The binder covered a patch of the bacterial ribonuclease P protein component where a helix lies beside a β-sheet. Exposed hydrophobic side chains formed the middle of this surface, and arginines and lysines lined its edges.

Target sequence: MTQFTFKKKERLKSRKTIGRLFAGGQSFGMYPLRLVFLKEEEPKSGTPVEFGVSVPKRSFKSAVARNRLKRKVREAWRLNKHQLYQRLAGKPWQYAFMVIYVAKEDLTYEVIEKAMQAMIRWFIKKNVPPHANPPEGPRPLS

The starting design was a helical minibinder of 78 residues: NNYSEEYPDDGDIEGFELFEAKKPGGLEALKEFVKEILILAAKNKEKFEIALYLGEDVLSDEDYREVVKEAEEEIKKQ

Predicted structure:
């Protein structure tokens, strides 16, 4: 069994950061997920993104069901965040992400992961200037 | 953080969810925090709905209703 880490520094947990997220953050929907995000111009953490997830109690009364969904969303993030982290490497800013599960049913991991991947692609396209294309030496151009 | 503070991820407890309600006096601090984020989100309908979901997730039904009522009163003053 491979041990995976989602390190403590990567968790969205600071009240101050969450407050700023709700004060000035932006929102984007990619069903069954909704993202609230904030660019941190004066970052304090050693991670490109602080990530948190919520599953509304009004949608799922069972704590077991909510925790299962949270694990699916976190796993989808953990397995796909590298695509974003690569683009943020070396940047002087960081992000705070809060993801809300907005569907009313317990969707499969595959559906959730596809939405997470699409959300990450959208985020990169809209918010992260391209480096160059894939890392390469002197451009052959072209 | 550059030393033994790193540990295997236990999966979820530090993400969005706050531990402070479980400490003495922590419930009042959590209620104040939920009220604050509702007020901060007041001018954006979508963010306000998300803040309501957060409050519902972390508070009892009674405390949630109380906090939402207090936040709405504060918002009216703005």
């Amino acid at each position: 069994m491979t041990q995976f880490t989602f390190k403590k520094k990567e968790r969205l947990k600071s009240r101050k950061t969450i407050g700023r997220l709700f004060a000035g953050g932006q929102s984007f929907g990619m069903y069954p997920l909704r993202l609230v995000f904030l660019k941190e111009e004066e970052p304090k953490s050693g991670t490109p993104v602080e990530f948190g997830v919520s599953v509304p109690k009004r949608s799922f009364k069972s704590a077991v069901a909510r925790n299962r969904l949270k694990r699916k969303v976190r796993e989808a993030w953990r397995l796909n965040k590298h695509q974003l982290y690569q683009r943020l490497a070396g940047k002087p800013w960081q992000y705070a992400f809060m993801v809300i599960y907005v569907a009313k049913e317990d969707l499969t991991y595959e559906v959730i992961e596809k939405a997470m991947q699409a959300m990450i692609r959208w985020f990169i396209k809209k918010n992260v200037p391209p480096h160059a294309n894939p890392p390469e030496g002197p451009r052959p151009l072209s | 953080n550059n030393y033994s503070e790193e540990y295997p991820d236990d999966g979820d407890i530090e993400g969005f969810e706050l531990f402070e309600a479980k400490k003495p006096g922590g419930l009042e601090a959590l209620k104040e925090f939920v009220k604050e984020i509702l007020i901060l989100a007041a001018k954006n309908k979508e963010k306000f709905e998300i803040a309501l979901y957060l409050g519902e997730d972390v508070l009892s039904d009674e405390d949630y209703r109380e906090v939402v009522k207090e936040a709405e009163e504060e918002i009216k003053k703005q």

All structures and outcomes here were computed, so each gain or loss in binding is a prediction and not a measurement.

In the starting model, binder I37 and A41 of helix 2 and K47, I50, A51 and L54 of helix 3 gathered around target F22. Binder F33 lay against target R15 and I18, and binder Y53 against target P56, R58 and I100. Around them, binder D10, D12, E20, E46 and E56 formed salt bridges with target R11, R74, R15, R34 and R58, respectively. Each candidate was made from, and compared with, the parent sequence, meaning the best design up to that point.

The first candidate combined D9N and L52D and was predicted to bind far worse. Binder D9, in a loop, had made no consistent contact, and L52 in helix 3 had only grazed target R58. The candidate could not be placed reliably on the target, and those sparse contacts did not explain the loss. Aspartate is a poor helix former and may have unsettled helix 3, but the two changes were not separated.

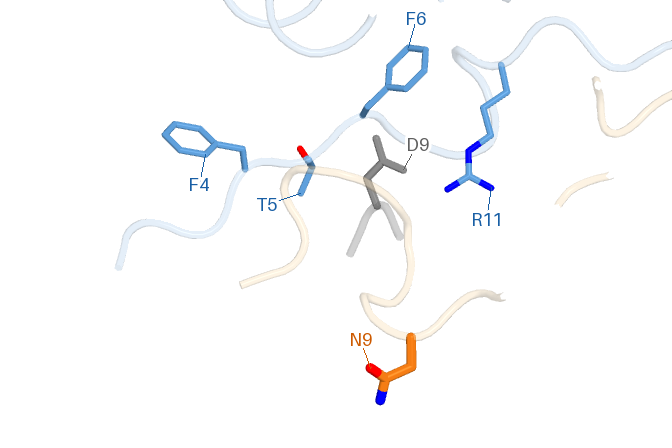
D9N with the candidate overlaid on the earlier pose, showing the old side chain in gray, the new one in orange, and target F4, T5, F6 and R11 in blue. Each close-up shows one of several predicted models, with close polar atoms joined by dashes; the text counts only contacts that most of the models share.

A51Y together with Y53E, both in helix 3, was predicted to impair binding severely. Binder A51 had rested against target F22, while the ring of Y53 had covered target P56, R58 and I100. No trustworthy complex emerged. A tyrosine may have been too large beside F22, and a glutamate may have been a poor substitute for a broad aromatic surface; either could have been responsible.

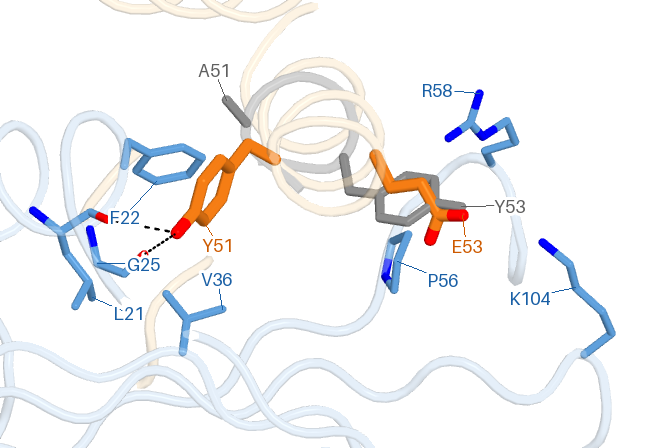
A51Y and Y53E, with nearby target residues including F22, V36, P56 and R58.

With G11L and L52D, predicted binding was worse. Binder G11, in the loop before helix 1, had brushed target R11, and L52 had been equally marginal against target R58. The model gave no dependable placement. The recurrence of L52D in a losing candidate cast suspicion on it, although leucine could also have restricted a loop that relied on the flexibility of glycine.

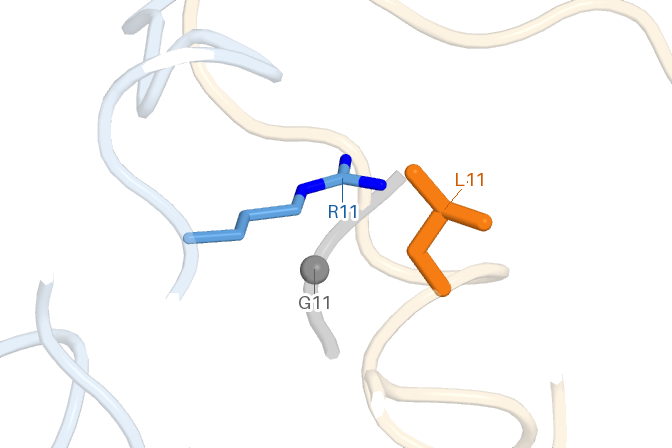
G11L beside target R11, with the candidate overlaid on the earlier pose.

The candidate carrying G15I and A41I was predicted to bind much worse. Binder G15 in helix 1 had no lasting contact, whereas A41 in helix 2 had touched target F22. The new complex was too uncertain to read. A β-branched isoleucine might have crowded F22 or disturbed the packing of the binder's own helices.

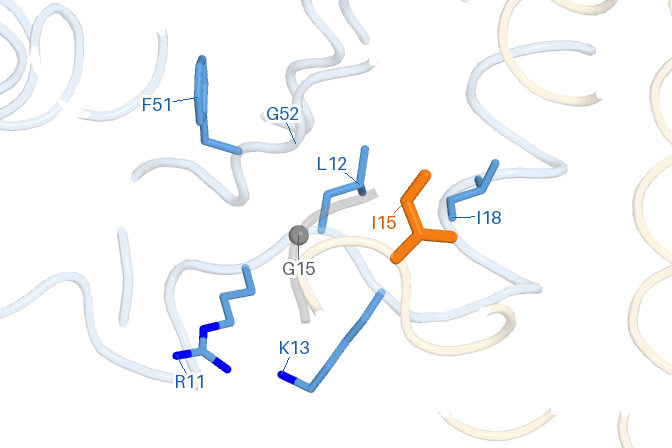
G15I overlaid on the earlier pose, near target residues including L12, K13, I18 and F51.

G15L alone left predicted binding about the same. Where glycine had made no regular contact, leucine just reached target I18. The binder moved, bringing its F19 against target R15 and losing the salt bridge from its E20 to that arginine. Position 15 could therefore hold a larger side chain, which pointed tentatively to A41I in the previous candidate, though leucine suits a helix better than isoleucine does. The change was not kept.

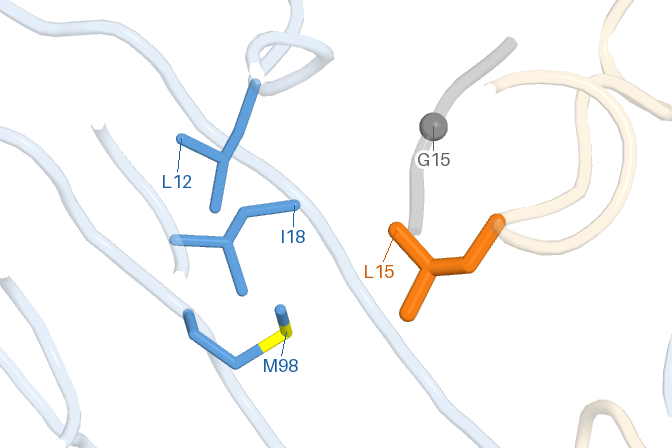
G15L near target L12, I18 and M98, with the old binder overlaid on the new pose.

D9E also made no appreciable difference to predicted binding. Neither acid at this loop position engaged the target consistently. The neighboring binder D10 lost its salt bridge with target R11, suggesting that this exposed ion pair contributed little. The parent sequence stayed as it was.

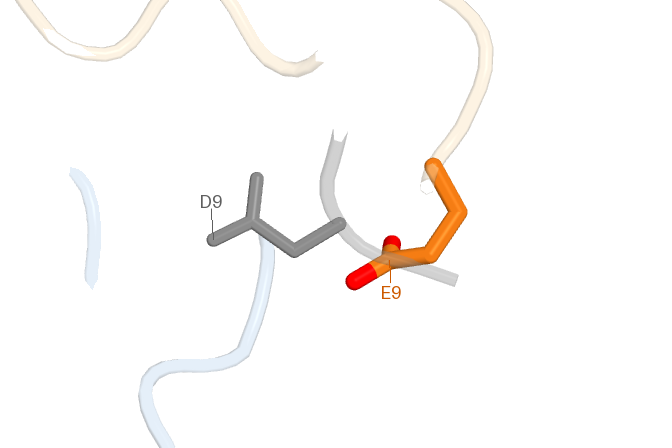
D9E with the old binder overlaid on the new pose and no target residue close enough to draw.

F33Y was predicted to impair binding. The phenylalanine in helix 2 had lain against target R15 and I18, and the tyrosine version had no reliable bound arrangement. The only addition was a hydroxyl, so a plausible reading was that this site lacked the room or the hydrogen-bond partner for a polar tip on the ring.

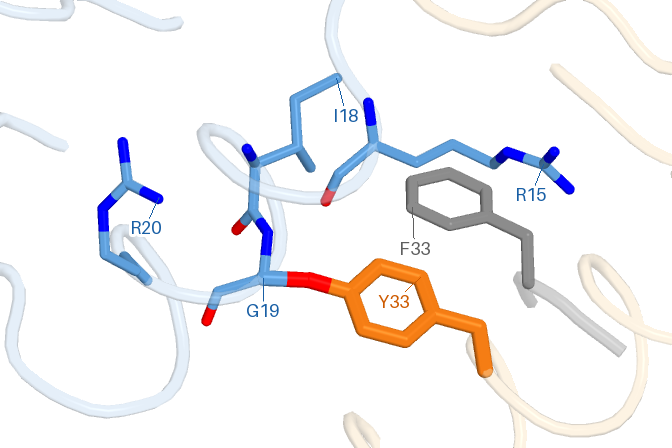
F33Y among target R15, I18, G19 and R20.

The E6N candidate was predicted to bind about as well as the parent sequence and was not carried forward. Binder E6, in the N-terminal loop, had made a glancing contact with target K7, which asparagine did not maintain. The binder shifted, and its E20 again lost the salt bridge to target R15 at no evident cost. Both contacts appeared dispensable.

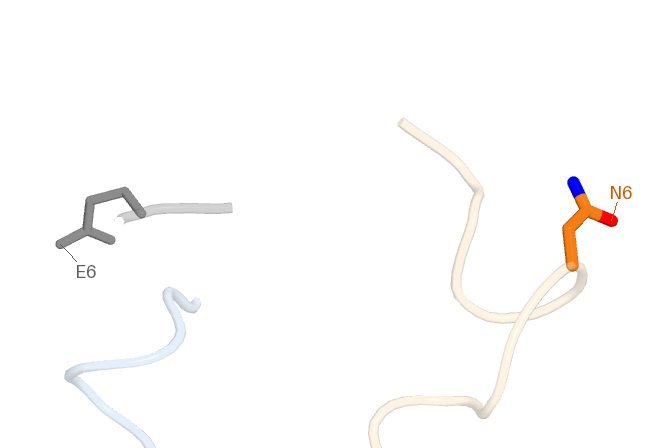
E6N with the old binder overlaid on the new pose and no target residue within drawing range.

Pairing A29D with L59E gave far worse predicted binding. Binder A29 in helix 2 had scarcely reached target R15, and L59, in the loop after helix 3, had hydrogen-bonded through its backbone to target K57. With no credible model of the new complex, the cause remained unclear. Adding acids near basic target residues was evidently not enough to help.

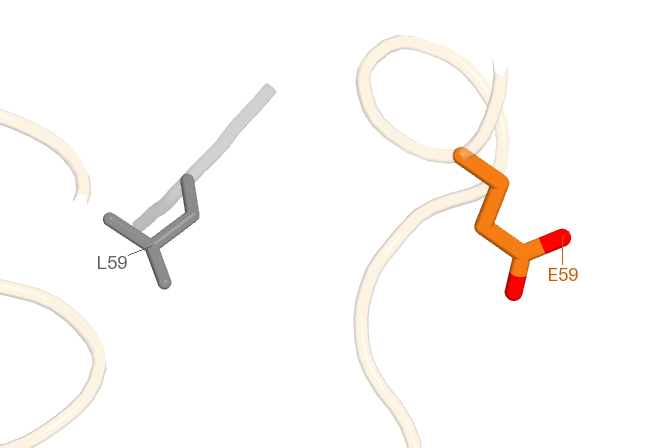
L59E overlaid on the earlier pose, with no target residue near enough to show.

K47L was predicted to improve binding greatly. The lysine in helix 3 had touched target F22 and hydrogen-bonded to the backbone of target F22, A23 and G25. Leucine gave up those bonds and settled against target F22, G25 and V36 as the binder repositioned. Burying a charged amine carries a cost that hydrogen bonds may not repay, so a nonpolar side chain probably suited this hydrophobic spot between the target's helix and sheet better. This candidate became the parent sequence.

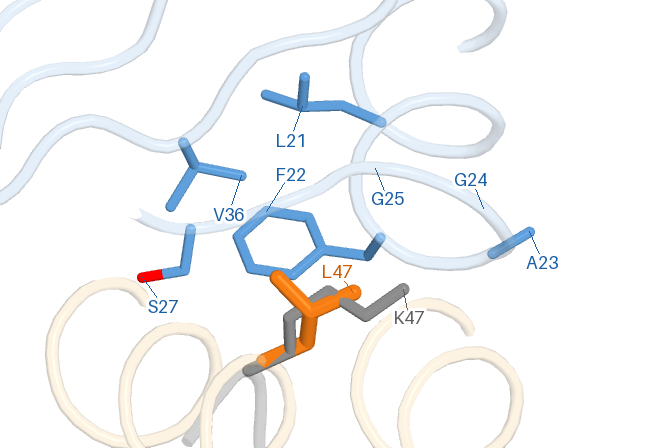
K47L with surrounding target residues including F22, A23, G25 and V36.

D12S and D57S, made together, were predicted to bind better than that parent sequence. In its shifted pose, binder D12 in the loop had no stable partner, and D57 in helix 3 formed a salt bridge with target K70. Afterwards, S12 lay against target K70 and S57 hydrogen-bonded to the backbone of target K57. The binder moved again: its I13 met target G52 and made a backbone-to-backbone hydrogen bond with target V53, and its E14 bonded to target S54. Contacts from binder I50 to target V36 and from binder L54 to target F22 were lost. The serines may have let the start of helix 1 approach the target strand, though neither could be credited alone. Both were carried forward.

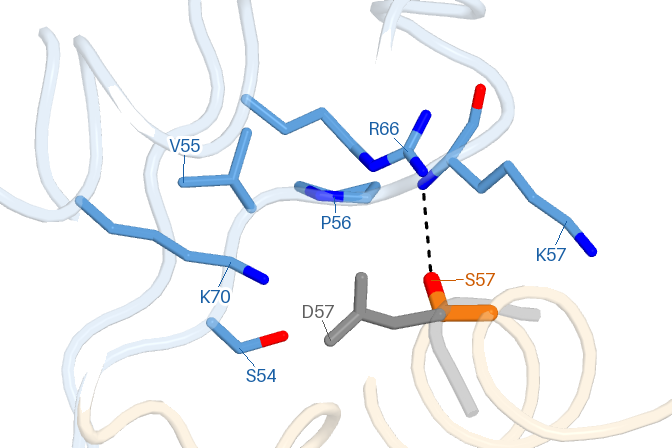
D57S near target residues including S54, P56, K57 and K70.

S12M was predicted to impair binding sharply. Methionine left target K70, reached target F6 and F51, and bonded through its backbone to target R74. Helix 3 gained some packing, but binder I13 lost both its contact with target G52 and its backbone bond to target V53, and binder D10 lost a backbone bond to target R74. The long side chain seemed to have found hydrophobic partners at the price of pulling its neighbor off the strand.

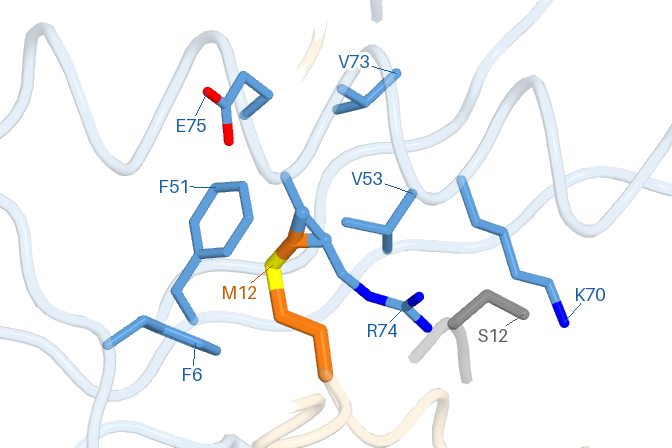
S12M near target F6, F51, V53, K70 and R74, with the old binder overlaid on the new pose.

Much worse binding was also predicted for N44T. Neither residue, in the loop between helices 2 and 3, held a contact with the target, yet the pose changed. Binder I50, Y53 and L54 gained packing, while binder S12 left target K70, and binder I13 and E14 lost their hydrogen bonds to the backbone of target V53 and V55. The effect was presumably indirect: asparagine can adopt turn conformations that threonine disfavors, and this loop may have set the angle between the helices.

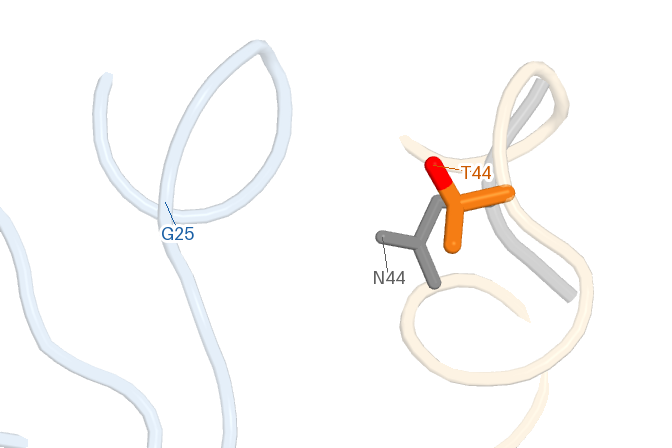
N44T with target G25.

A candidate with L47K and E56Y was predicted to bind far worse. The restored lysine exchanged leucine's packing against target F22 and V36 for contact with target G24 and hydrogen bonds to the backbone of G24 and G25. Binder E56 in helix 3 had made a backbone bond to target K57 and touched R58; tyrosine instead lay against target P56 and R58 and bonded to S59. As the binder shifted, its F16 and I37 gained contacts, but its S12 and E14 lost target K70, and E14 also lost target S54. The result agreed with the earlier preference for leucine at position 47, although the share due to E56Y was unknown.

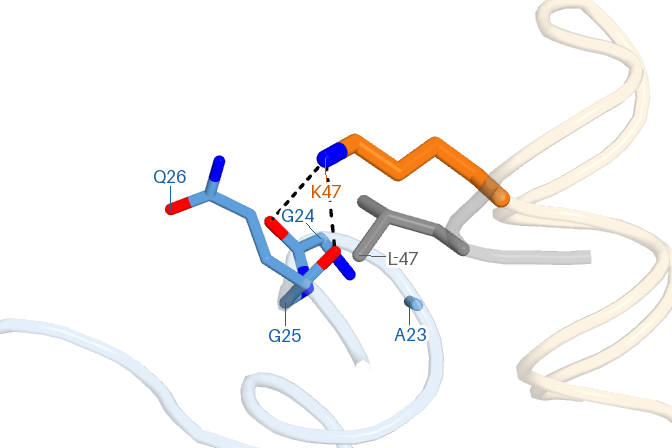
L47K near target A23, G24, G25 and Q26, with the old binder overlaid on the new pose.

S57W strongly impaired predicted binding. The serine's hydrogen bond to the backbone of target K57 was replaced by tryptophan packing against target P56 and R58. The binder was displaced, its I13 parting from target G52 and V53 and its D10 from target R74. As with S12M, a bulky residue gained local contacts while the backbone bond to the strand disappeared, which suggested that this bond marked the more favorable pose.

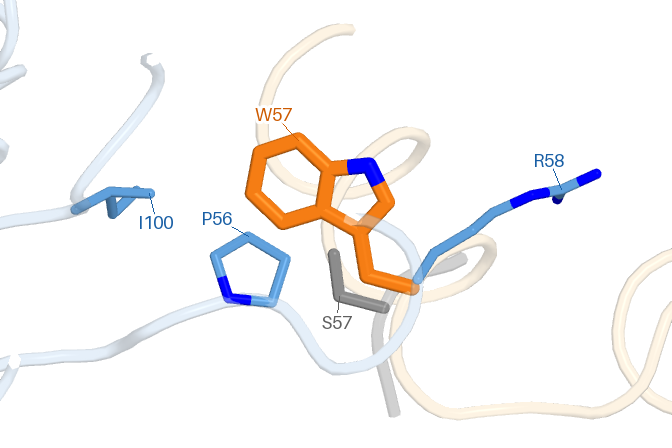
S57W near target P56, R58 and I100, with the old binder overlaid on the new pose.

E17L, in helix 1, was predicted to improve binding. Glutamate had formed a salt bridge with target R15, and leucine packed against the same residue. Binder I13 added contacts with target L12, I18 and S54, while binder E56 lost its backbone bond to target K57. Arginine offers a nonpolar stem as well as a charge, and covering it may have been worth more than an exposed ion pair. L17 entered the parent sequence.

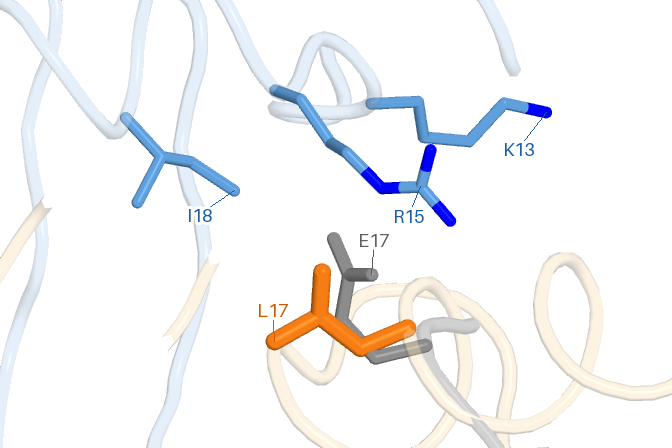
E17L beside target K13, R15 and I18.

S12D left predicted binding essentially unchanged. Aspartate kept the contact with target K70 and added a salt bridge to it. Binder D9 paired with target K13, and binder I13 traded packing on target S54 for V53. The extra ion pairs brought no clear benefit, so serine was retained. This tolerance hinted that D57S had mattered more in the earlier pair, although the background now included L17.

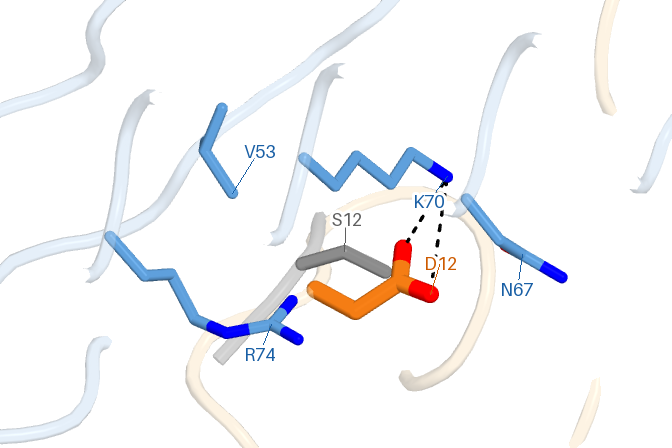
S12D with target V53, N67, K70 and R74.

The best design overall carried D12S, E17L, K47L and D57S. It was predicted to bind far better than the start, with a confidently modelled interface.

Final sequence: NNYSEEYPDDGSIEGFLLFEAKKPGGLEALKEFVKEILILAAKNKELFEIALYLGESVLSDEDYREVVKEAEEEIKKQ

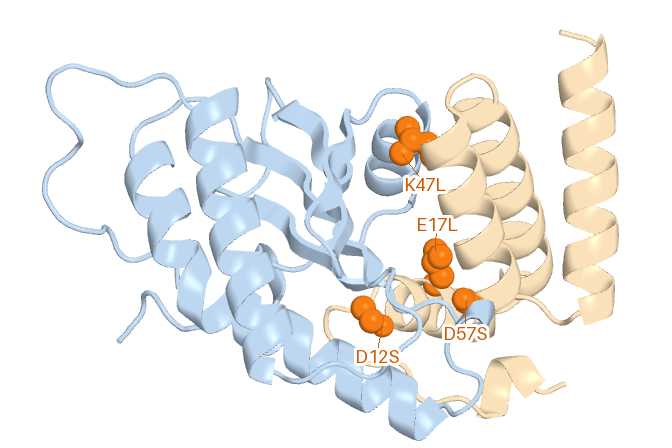
The whole final complex, with the target in pale blue, the binder in pale orange, and the side chains that differ from the start as orange spheres.

Taken together, the predictions favored a nonpolar cluster around target F22, built from binder I37, A41, L47, I50, A51 and L54, with leucine much preferred to lysine at position 47. Along the same target helix they favored phenylalanine over tyrosine at binder position 33 and leucine over glutamate at 17, both against target R15, with binder F16 and L40 adding further packing. At the target strand they favored a pose in which binder I13 packed closely and bonded to the backbone of target V53, while binder E14 engaged target S54, V55 and K70. That pose went with small polar residues on the binder: serine or aspartate at 12 and serine at 57. At the rim, binder D10 and E46 paired with target R11 and R34, and binder Y53 covered target P56 and R58.

The predictions disfavored bulky side chains at binder positions 12 and 57, and threonine in place of the loop residue N44. Less certainly, because those changes came in pairs, they argued against enlarging binder A41 or A51 and against acids at positions 29, 52, 53 and 59. Although the target surface was rich in positive charge, gaining or losing a peripheral salt bridge mattered little to predicted binding compared with nonpolar packing and a close fit to the target's backbone.